# Shaping a nanobody interface against a MoaD/ThiS family protein

The target is a MoaD/ThiS family protein from a Candidatus Bathyarchaeota archaeon: MVITVKLYGSLERFAERKTIEINIENKIIELKTVLKKLIELINKKEFKNVLESPGSCVIFVNGIEISALNGLNTLVKDRSEITIIPIVHGG

The starting binder is a nanobody (VHH): QWQLVESGGGLVQAGGSLRLSCTASGFTVSDVLMGWYRQTAGNEREWVAFIDPGGETFYADSVKGRFTISRDNAKNTVYLQMNSLKPEDTAVYYCAARSKYYPGFSWGQGTPVTVSS

The two are predicted to dock like this:
Amino acid sequence: MVITVKLYGSLERFAERKTIEINIENKIIELKTVLKKLIELINKKEFKNVLESPGSCVIFVNGIEISALNGLNTLVKDRSEITIIPIVHGG
Amino acid sequence: QWQLVESGGGLVQAGGSLRLSCTASGFTVSDVLMGWYRQTAGNEREWVAFIDPGGETFYADSVKGRFTISRDNAKNTVYLQMNSLKPEDTAVYYCAARSKYYPGFSWGQGTPVTVSS
Repeated sequence: MVITVKLYGSLERFAERKTIEINIENKIIELKTVLKKLIELINKKEFKNVLESPGSCVIFVNGIEISALNGLNTLVKDRSEITIIPIVHGG
Repeated sequence: QWQLVESGGGLVQAGGSLRLSCTASGFTVSDVLMGWYRQTAGNEREWVAFIDPGGETFYADSVKGRFTISRDNAKNTVYLQMNSLKPEDTAVYYCAARSKYYPGFSWGQGTPVTVSS
């Protein structure tokens, strides 16, 4: 299956691209597995650090924020779109 | 606690413009991720635009180039300027706020926007 990931802010800058297509042989997998594959594919320490920092990003699956789904256990299938936006605190 | 009050929705012809406002209380809008969602009947809310504490803005592909999010810290208010409106922009628009300490967003009551031909 093909998963599209759209990156914003510091994640886009560290990955040096906005959109990444991930090819996976599985027909359905958990979001956390997709994120691990994404980290491996980008292979940038700064990207990993932002994405893995607790509460540092909002994540959408097909436009729906994952707290309204199953969080990191959300099931992702063919042609799903994942959007990742980093959060910045003002202090 | 955190409260968000939207205003500025209404009926507008296609090609027209509207400016939505969201006034916050209980927190400072420049301390958190602020933004706008919209919802059509029978669907989940979808994100539209965000502004982070540093002032960086993010837009969904469907609105990029037509909508502008901005912030007035003195009024503790966030705006969504919507230009070149299309019938598919018809939705209830919700102001949203997110801190890194809690999952999910805090929401306003919503402001309806109808775009007619």

The site centers on the target's strands, which present Tyr8, Val58, Phe60 and Ile85. Around them lie the charged Lys6, Arg13 and Glu65 and a tail running from Ile87 to Gly91. The binder initially covers the hydrophobic center with framework residues Tyr37 and Trp47, CDR2 residues Phe50 and Phe58, and CDR3 residue Phe105. Its Glu56, Asp61 and Arg98 form salt bridges with target Arg13, Lys6 and Glu65, respectively.

Numbering is sequential along each chain and follows no antibody scheme. All structures and effects on binding described here are computed rather than measured. Each variant mutates the current lead, the best binder so far, and its mutations are kept only if it improves on that lead.

## CDR2 and the target's strands

With phenylalanine 58 to tryptophan and tyrosine 101 to serine included, the binder is predicted to underperform the starting design. Binder Phe58 rests against target Tyr8, Gly9 and Ile85, while Tyr101 in CDR3 only grazes target His89. The variant cannot be placed reliably on the target, so neither mutation can be singled out.

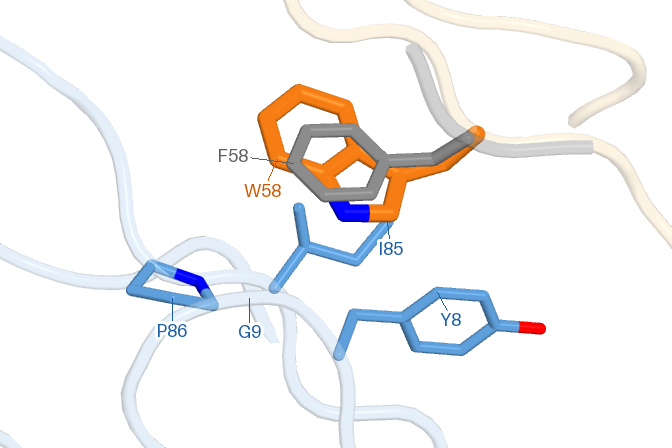
Phenylalanine 58 to tryptophan, with the old side chain gray, the new one orange, and target Tyr8, Gly9, Ile85 and Pro86 blue. These views use one predicted model apiece and draw its polar contacts as dashes; the text follows the consensus of the predictions, so the two can differ.

Phenylalanine 58 to tyrosine, on its own, seems to help predicted binding. The ring keeps the same target partners, Tyr8, Gly9 and Ile85. The added hydroxyl may suit the partly exposed edge of this patch, although no new hydrogen bond explains the gain. This variant becomes the current lead.

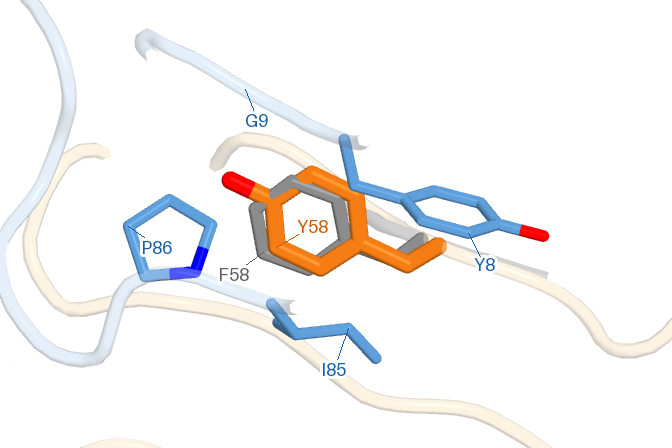
Phenylalanine 58 to tyrosine beside target Tyr8, Gly9, Ile85 and Pro86.

## The CDRs around target Val58, Ile85 and Ile87

Under leucine 33 to valine and lysine 100 to arginine, the interface is expected to become much weaker. In CDR1, Leu33 lies against target Val58, Ile85 and Ile87, whereas Lys100 in CDR3 only brushes the target. No dependable pose emerges to show whether the shorter valine or the bulkier arginine is responsible.

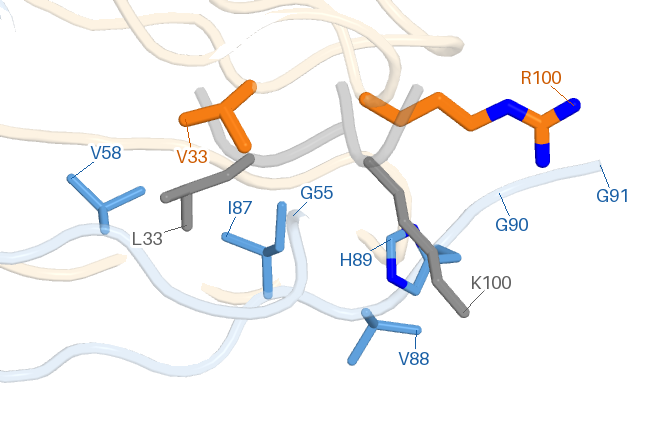
Leucine 33 to valine and lysine 100 to arginine near target Gly55, Val58, Ile87 and Val88.

Benchmarked against the current lead, the variant with aspartate 52 to serine and arginine 98 to isoleucine ranks about equally for predicted binding. Position 52 in CDR2 gives up only faint contact with the target's tail. In this lead, binder Arg98 contributes packing against target Val58 and Ile87 instead of its original salt bridge. Isoleucine retains the Ile87 contact, and binder Lys100 settles onto target Gly55, which may compensate.

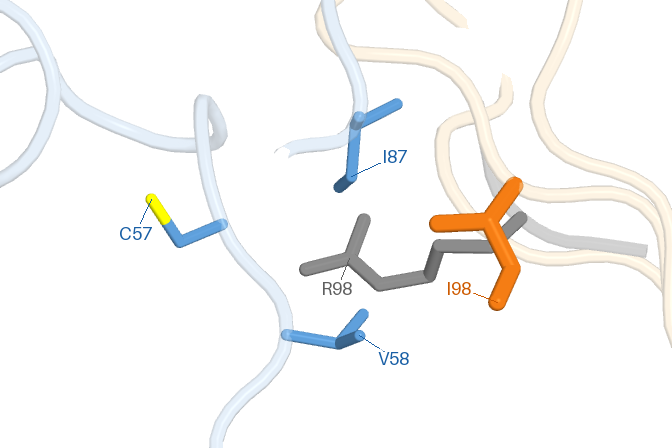
Arginine 98 to isoleucine beside target Cys57, Val58 and Ile87.

As long as it carries leucine 33 to valine and tyrosine 58 to threonine, the binder is predicted to trail the current lead. Val33 reaches only target Ile87, and Thr58 loses target Gly9. The pose shifts: binder Phe50 and Pro53 gain contacts, but Trp47 loses its packing with target Gly63 and Thr83 and its backbone hydrogen bond to Gly63. Shrinking both side chains apparently disturbs how the framework sits.

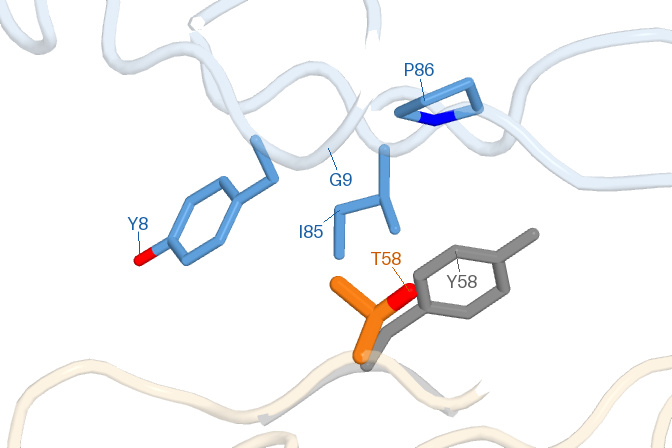
Tyrosine 58 to threonine near target Tyr8, Gly9 and Ile85, with the old binder laid onto the new pose.

## Target Glu65 and the surrounding contacts

The pairing of leucine 33 to isoleucine and phenylalanine 105 to histidine seems to help predicted binding greatly. Ile33 keeps only target Ile87 as a packing partner. Where Phe105 leaned on target Val58 and Glu65, His105 hydrogen-bonds to Glu65. That carboxylate also gains a hydrogen bond from binder Tyr37 and a salt bridge with binder Arg98. Giving it polar partners plausibly explains the improvement, though the mutations are not tested separately. Both enter the current lead.

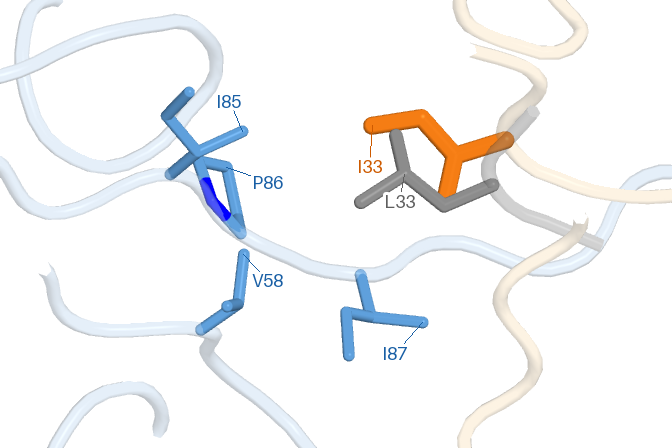
Leucine 33 to isoleucine beside target Val58, Ile85, Pro86 and Ile87.

With tyrosine 58 to threonine and arginine 98 to serine, the modelled interface becomes much weaker. The mutations remove both the ring lying against target Tyr8 and the charge paired with target Glu65, and the variant finds no reliable binding orientation.

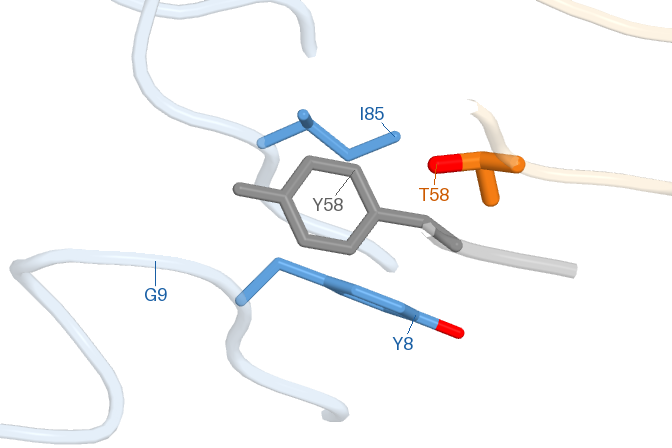
Tyrosine 58 to threonine beside target Tyr8, Gly9 and Ile85.

Compared with the current lead, the variant with lysine 100 to methionine and histidine 105 to arginine ranks far lower for predicted binding. Position 100 trades target Gly55 for Ile87 and Val88, and Arg105 makes a salt bridge with target Glu65 and a hydrogen bond to target Ser67. These contacts look attractive, but binder Trp47 loses target Tyr8 and binder Tyr58 loses target Gly9. Local gains in CDR3 may come at the expense of packing elsewhere.

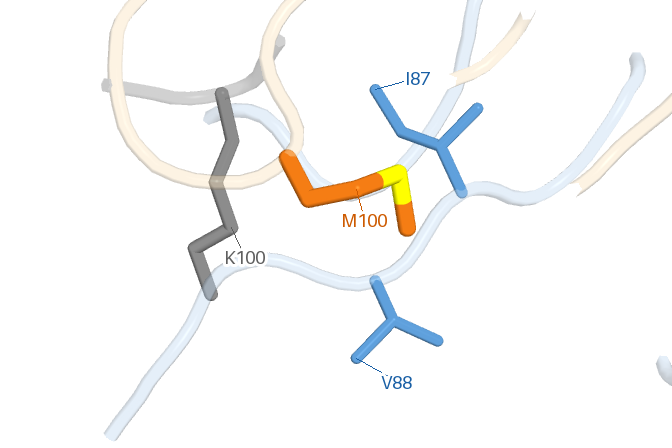
Lysine 100 to methionine near target Ile87 and Val88, with the old binder laid onto the new pose.

## The rim near the target's tail and Tyr8

With proline 53 to alanine and tyrosine 102 to serine included, the binder is expected to track the current lead closely. Position 53 in CDR2 lets go of target Val88, while position 102 in CDR3 has no lasting contact in either form. Binder Tyr101 also loses target His89, but Lys100 picks up target Val88 and Tyr59 gains a backbone hydrogen bond to target Tyr8. The changes may simply cancel.

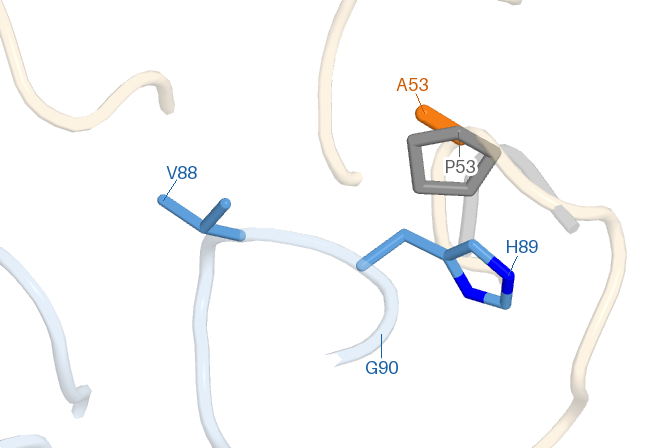
Proline 53 to alanine beside target Val88, His89 and Gly90.

Serine 30 to threonine together with tyrosine 59 to histidine seems neutral for computed binding. Position 30 in CDR1 makes no persistent contact before or after, and either ring at position 59 in CDR2 merely skims target Tyr8. Such peripheral positions probably accommodate modest changes easily.

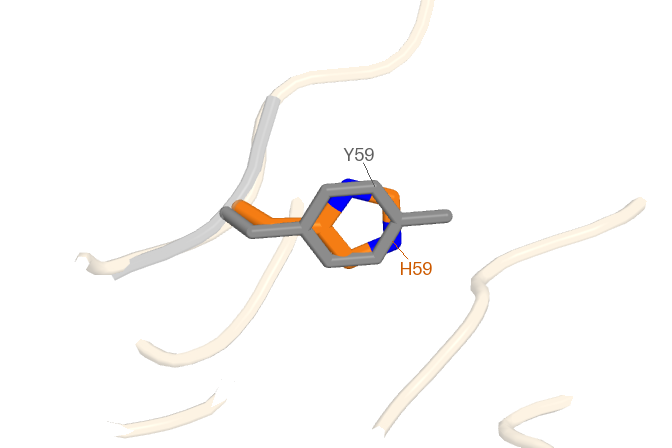
Tyrosine 59 to histidine, with no target residue close enough to be drawn.

Under serine 30 to tyrosine and tyrosine 58 to leucine, the interface is predicted to weaken sharply. No trustworthy pose remains. Leucine may be a poor substitute for a flat ring against target Tyr8, Gly9 and Ile85, but the new bulk at the previously uninvolved binder position 30 could also interfere.

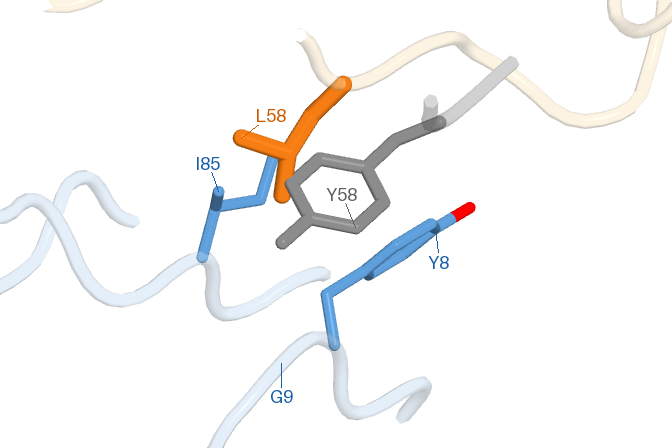
Tyrosine 58 to leucine beside target Tyr8, Gly9 and Ile85.

Set against the current lead, the variant with aspartate 31 to histidine and arginine 98 to methionine ranks far lower for predicted binding. In the lead, Asp31 of CDR1 shares a backbone-to-backbone hydrogen bond with target Gly90, and Arg98 pairs with target Glu65. Methionine cannot supply that charge, a plausible cause, although the variant's placement is too uncertain to reveal its contacts.

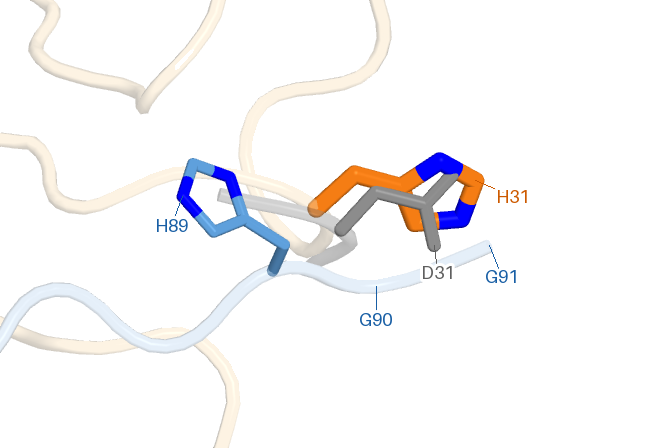
Aspartate 31 to histidine beside target His89, Gly90 and Gly91.

As long as aspartate 31 to tyrosine and tyrosine 58 to phenylalanine are present, the binder is expected to underperform the current lead. Tyr31 replaces the hydrogen bond to target Gly90 with glancing contact along the tail. Phe58 retains target Tyr8 and Ile85 but loses Gly9. The result agrees with the earlier preference for tyrosine there, though either mutation may contribute.

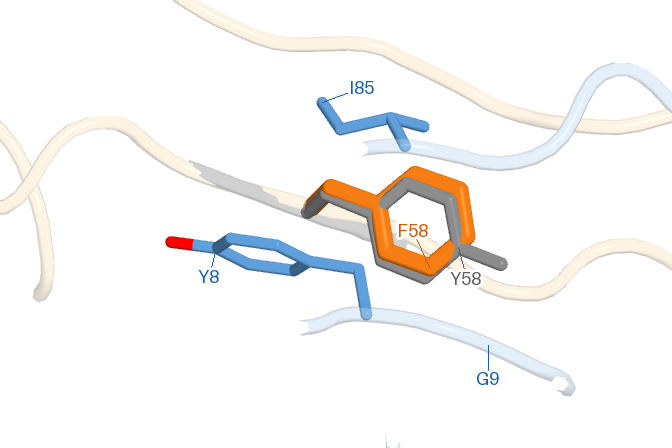
Tyrosine 58 to phenylalanine beside target Tyr8, Gly9 and Ile85.

Combining aspartate 31 to histidine with tyrosine 59 to tryptophan seems to hurt predicted binding. His31 loses the bond to target Gly90, and Trp59, like tyrosine, hardly reaches target Tyr8. Binder Trp47 and Tyr58 also lose target Tyr8 and Gly9, respectively. Since both tyrosine and histidine at position 31 accompany loss of a backbone bond, aspartate may help set the local shape of CDR1.

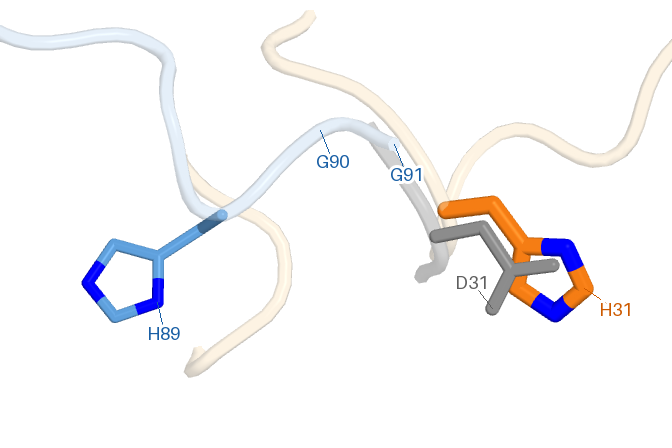
Aspartate 31 to histidine near target His89, Gly90 and Gly91.

## The hydrophobic center and its charged edge

Under phenylalanine 50 to tryptophan, the modelled interface becomes much weaker. The larger ring keeps target Phe60 and Ile85 and adds Val58. However, binder Trp47 loses its packing with target Tyr8 and Gly63, and binder Glu56 loses its salt bridge with target Arg13. The extra bulk probably prevents neighboring residues from seating closely.

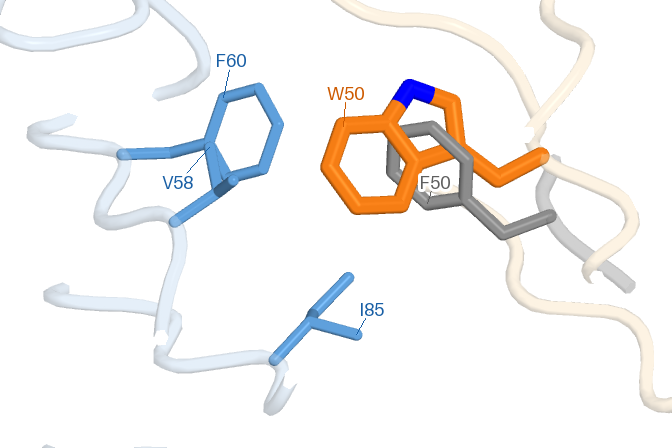
Phenylalanine 50 to tryptophan beside target Val58, Phe60 and Ile85.

Benchmarked against the current lead, the arginine 98 to serine variant ranks far lower for predicted binding. Short, uncharged serine cannot form the salt bridge with target Glu65, and no convincing pose is found. This mutation alone could account for the earlier loss when it accompanied Thr58. Isoleucine was tolerated in a lead lacking the bridge, suggesting that arginine matters most when it engages Glu65.

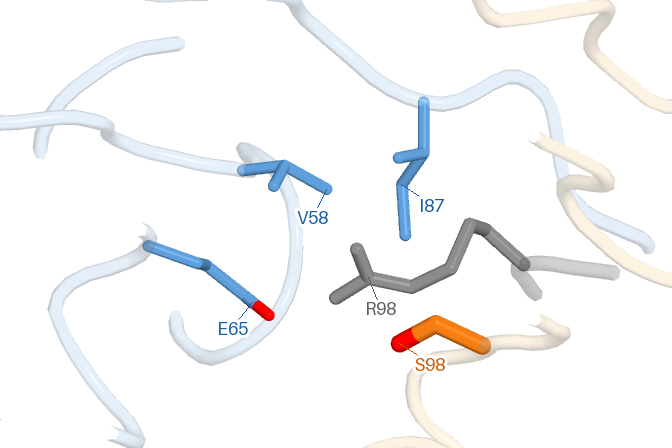
Arginine 98 to serine near target Val58, Glu65 and Ile87.

## The CDRs along the target's tail and adjoining surface

With valine 32 to isoleucine and proline 53 to alanine included, the binder is predicted to outbind the current lead. Neither residue at position 32 in CDR1 holds a steady contact, and Ala53 releases target Val88. As in the earlier Ala53 variant, binder Tyr59 gains a backbone hydrogen bond to target Tyr8 and binder Tyr101 loses target His89. That variant was neutral, so these contacts do not explain the gain. Ile32 might improve packing within the binder, but it is never tested alone. Both mutations join the current lead.

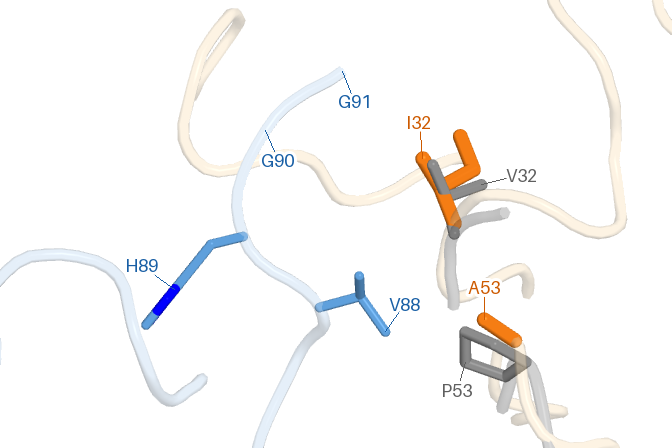
Proline 53 to alanine and valine 32 to isoleucine near target Val88, His89, Gly90 and Gly91.

Tyrosine 58 to tryptophan with serine 99 to aspartate seems to hurt predicted binding severely. Trp58 still meets target Tyr8, Gly9 and Ile85, and position 99 in CDR3 still only brushes target Ile87, but binder Tyr59 loses its backbone bond to target Tyr8. The larger ring may displace the adjacent backbone, or the new charge may be poorly accommodated.

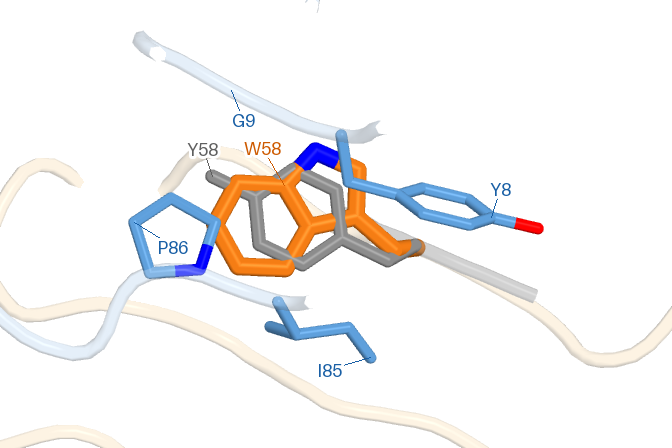
Tyrosine 58 to tryptophan beside target Tyr8, Gly9, Ile85 and Pro86.

Under isoleucine 33 to valine and lysine 100 to glutamine, the interface is expected to become neither appreciably stronger nor weaker. Val33 preserves contact with target Ile87, which binder Arg98 now also touches. Gln100 keeps target Gly55, adds Val88 and hydrogen-bonds to the backbone of target Pro54. The extra contacts bring no clear advantage, and the lead is unchanged.

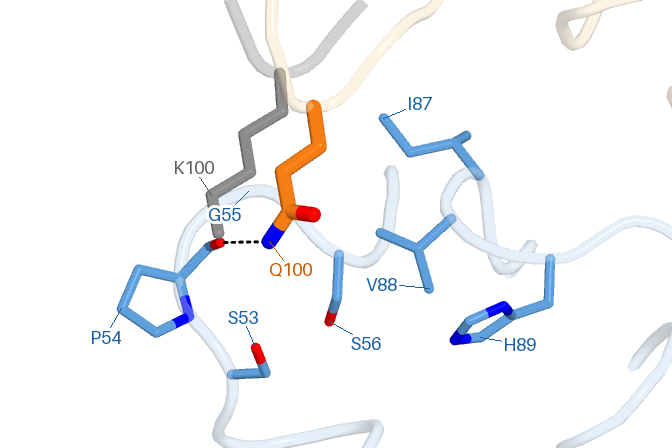
Lysine 100 to glutamine near target Pro54, Gly55, Ile87 and Val88.

## The whole interface

The best design overall has this sequence: QWQLVESGGGLVQAGGSLRLSCTASGFTVSDIIMGWYRQTAGNEREWVAFIDAGGETYYADSVKGRFTISRDNAKNTVYLQMNSLKPEDTAVYYCAARSKYYPGHSWGQGTPVTVSS

It carries valine 32 to isoleucine, leucine 33 to isoleucine, proline 53 to alanine, phenylalanine 58 to tyrosine and phenylalanine 105 to histidine. Its interface is modelled with confidence, and its predicted binding is far better than that of the starting design.

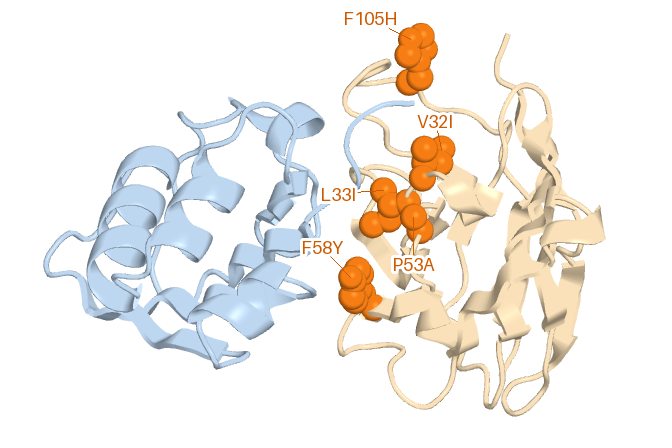
The final complex, with the target pale blue, the binder pale orange and the side chains that differ from the start as orange spheres.

The predictions favor an aromatic binder surface over the target's Tyr8, Phe60 and Ile85, supplied by Tyr37, Trp47, Phe50 and Tyr58. Fit appears to matter more than size: phenylalanine is strongly preferred to tryptophan at position 50, and tyrosine is preferred to phenylalanine at 58. Every variant with threonine, leucine or tryptophan at 58 fares worse, though each carries a second mutation.

Around this center, the predictions favor polar partners for the target's charges. Target Glu65 is met by binder Arg98 and Tyr37, an arrangement that appears when Ile33 and His105 arrive together, although the histidine's own hydrogen bond is not among the final contacts. Binder Glu56 and Asp61, never mutated, pair with target Arg13 and Lys6. Toward the target's tail, the favored binder has a branched aliphatic residue at 33 against target Ile87, retains Asp31, and combines Ile32 with Ala53.

The changes to avoid, on these predictions, are enlarging the central rings, removing the ring at binder position 58, taking the charge from Arg98 once it engages target Glu65, and adding peripheral contacts at the cost of those made by binder Trp47 and Tyr58.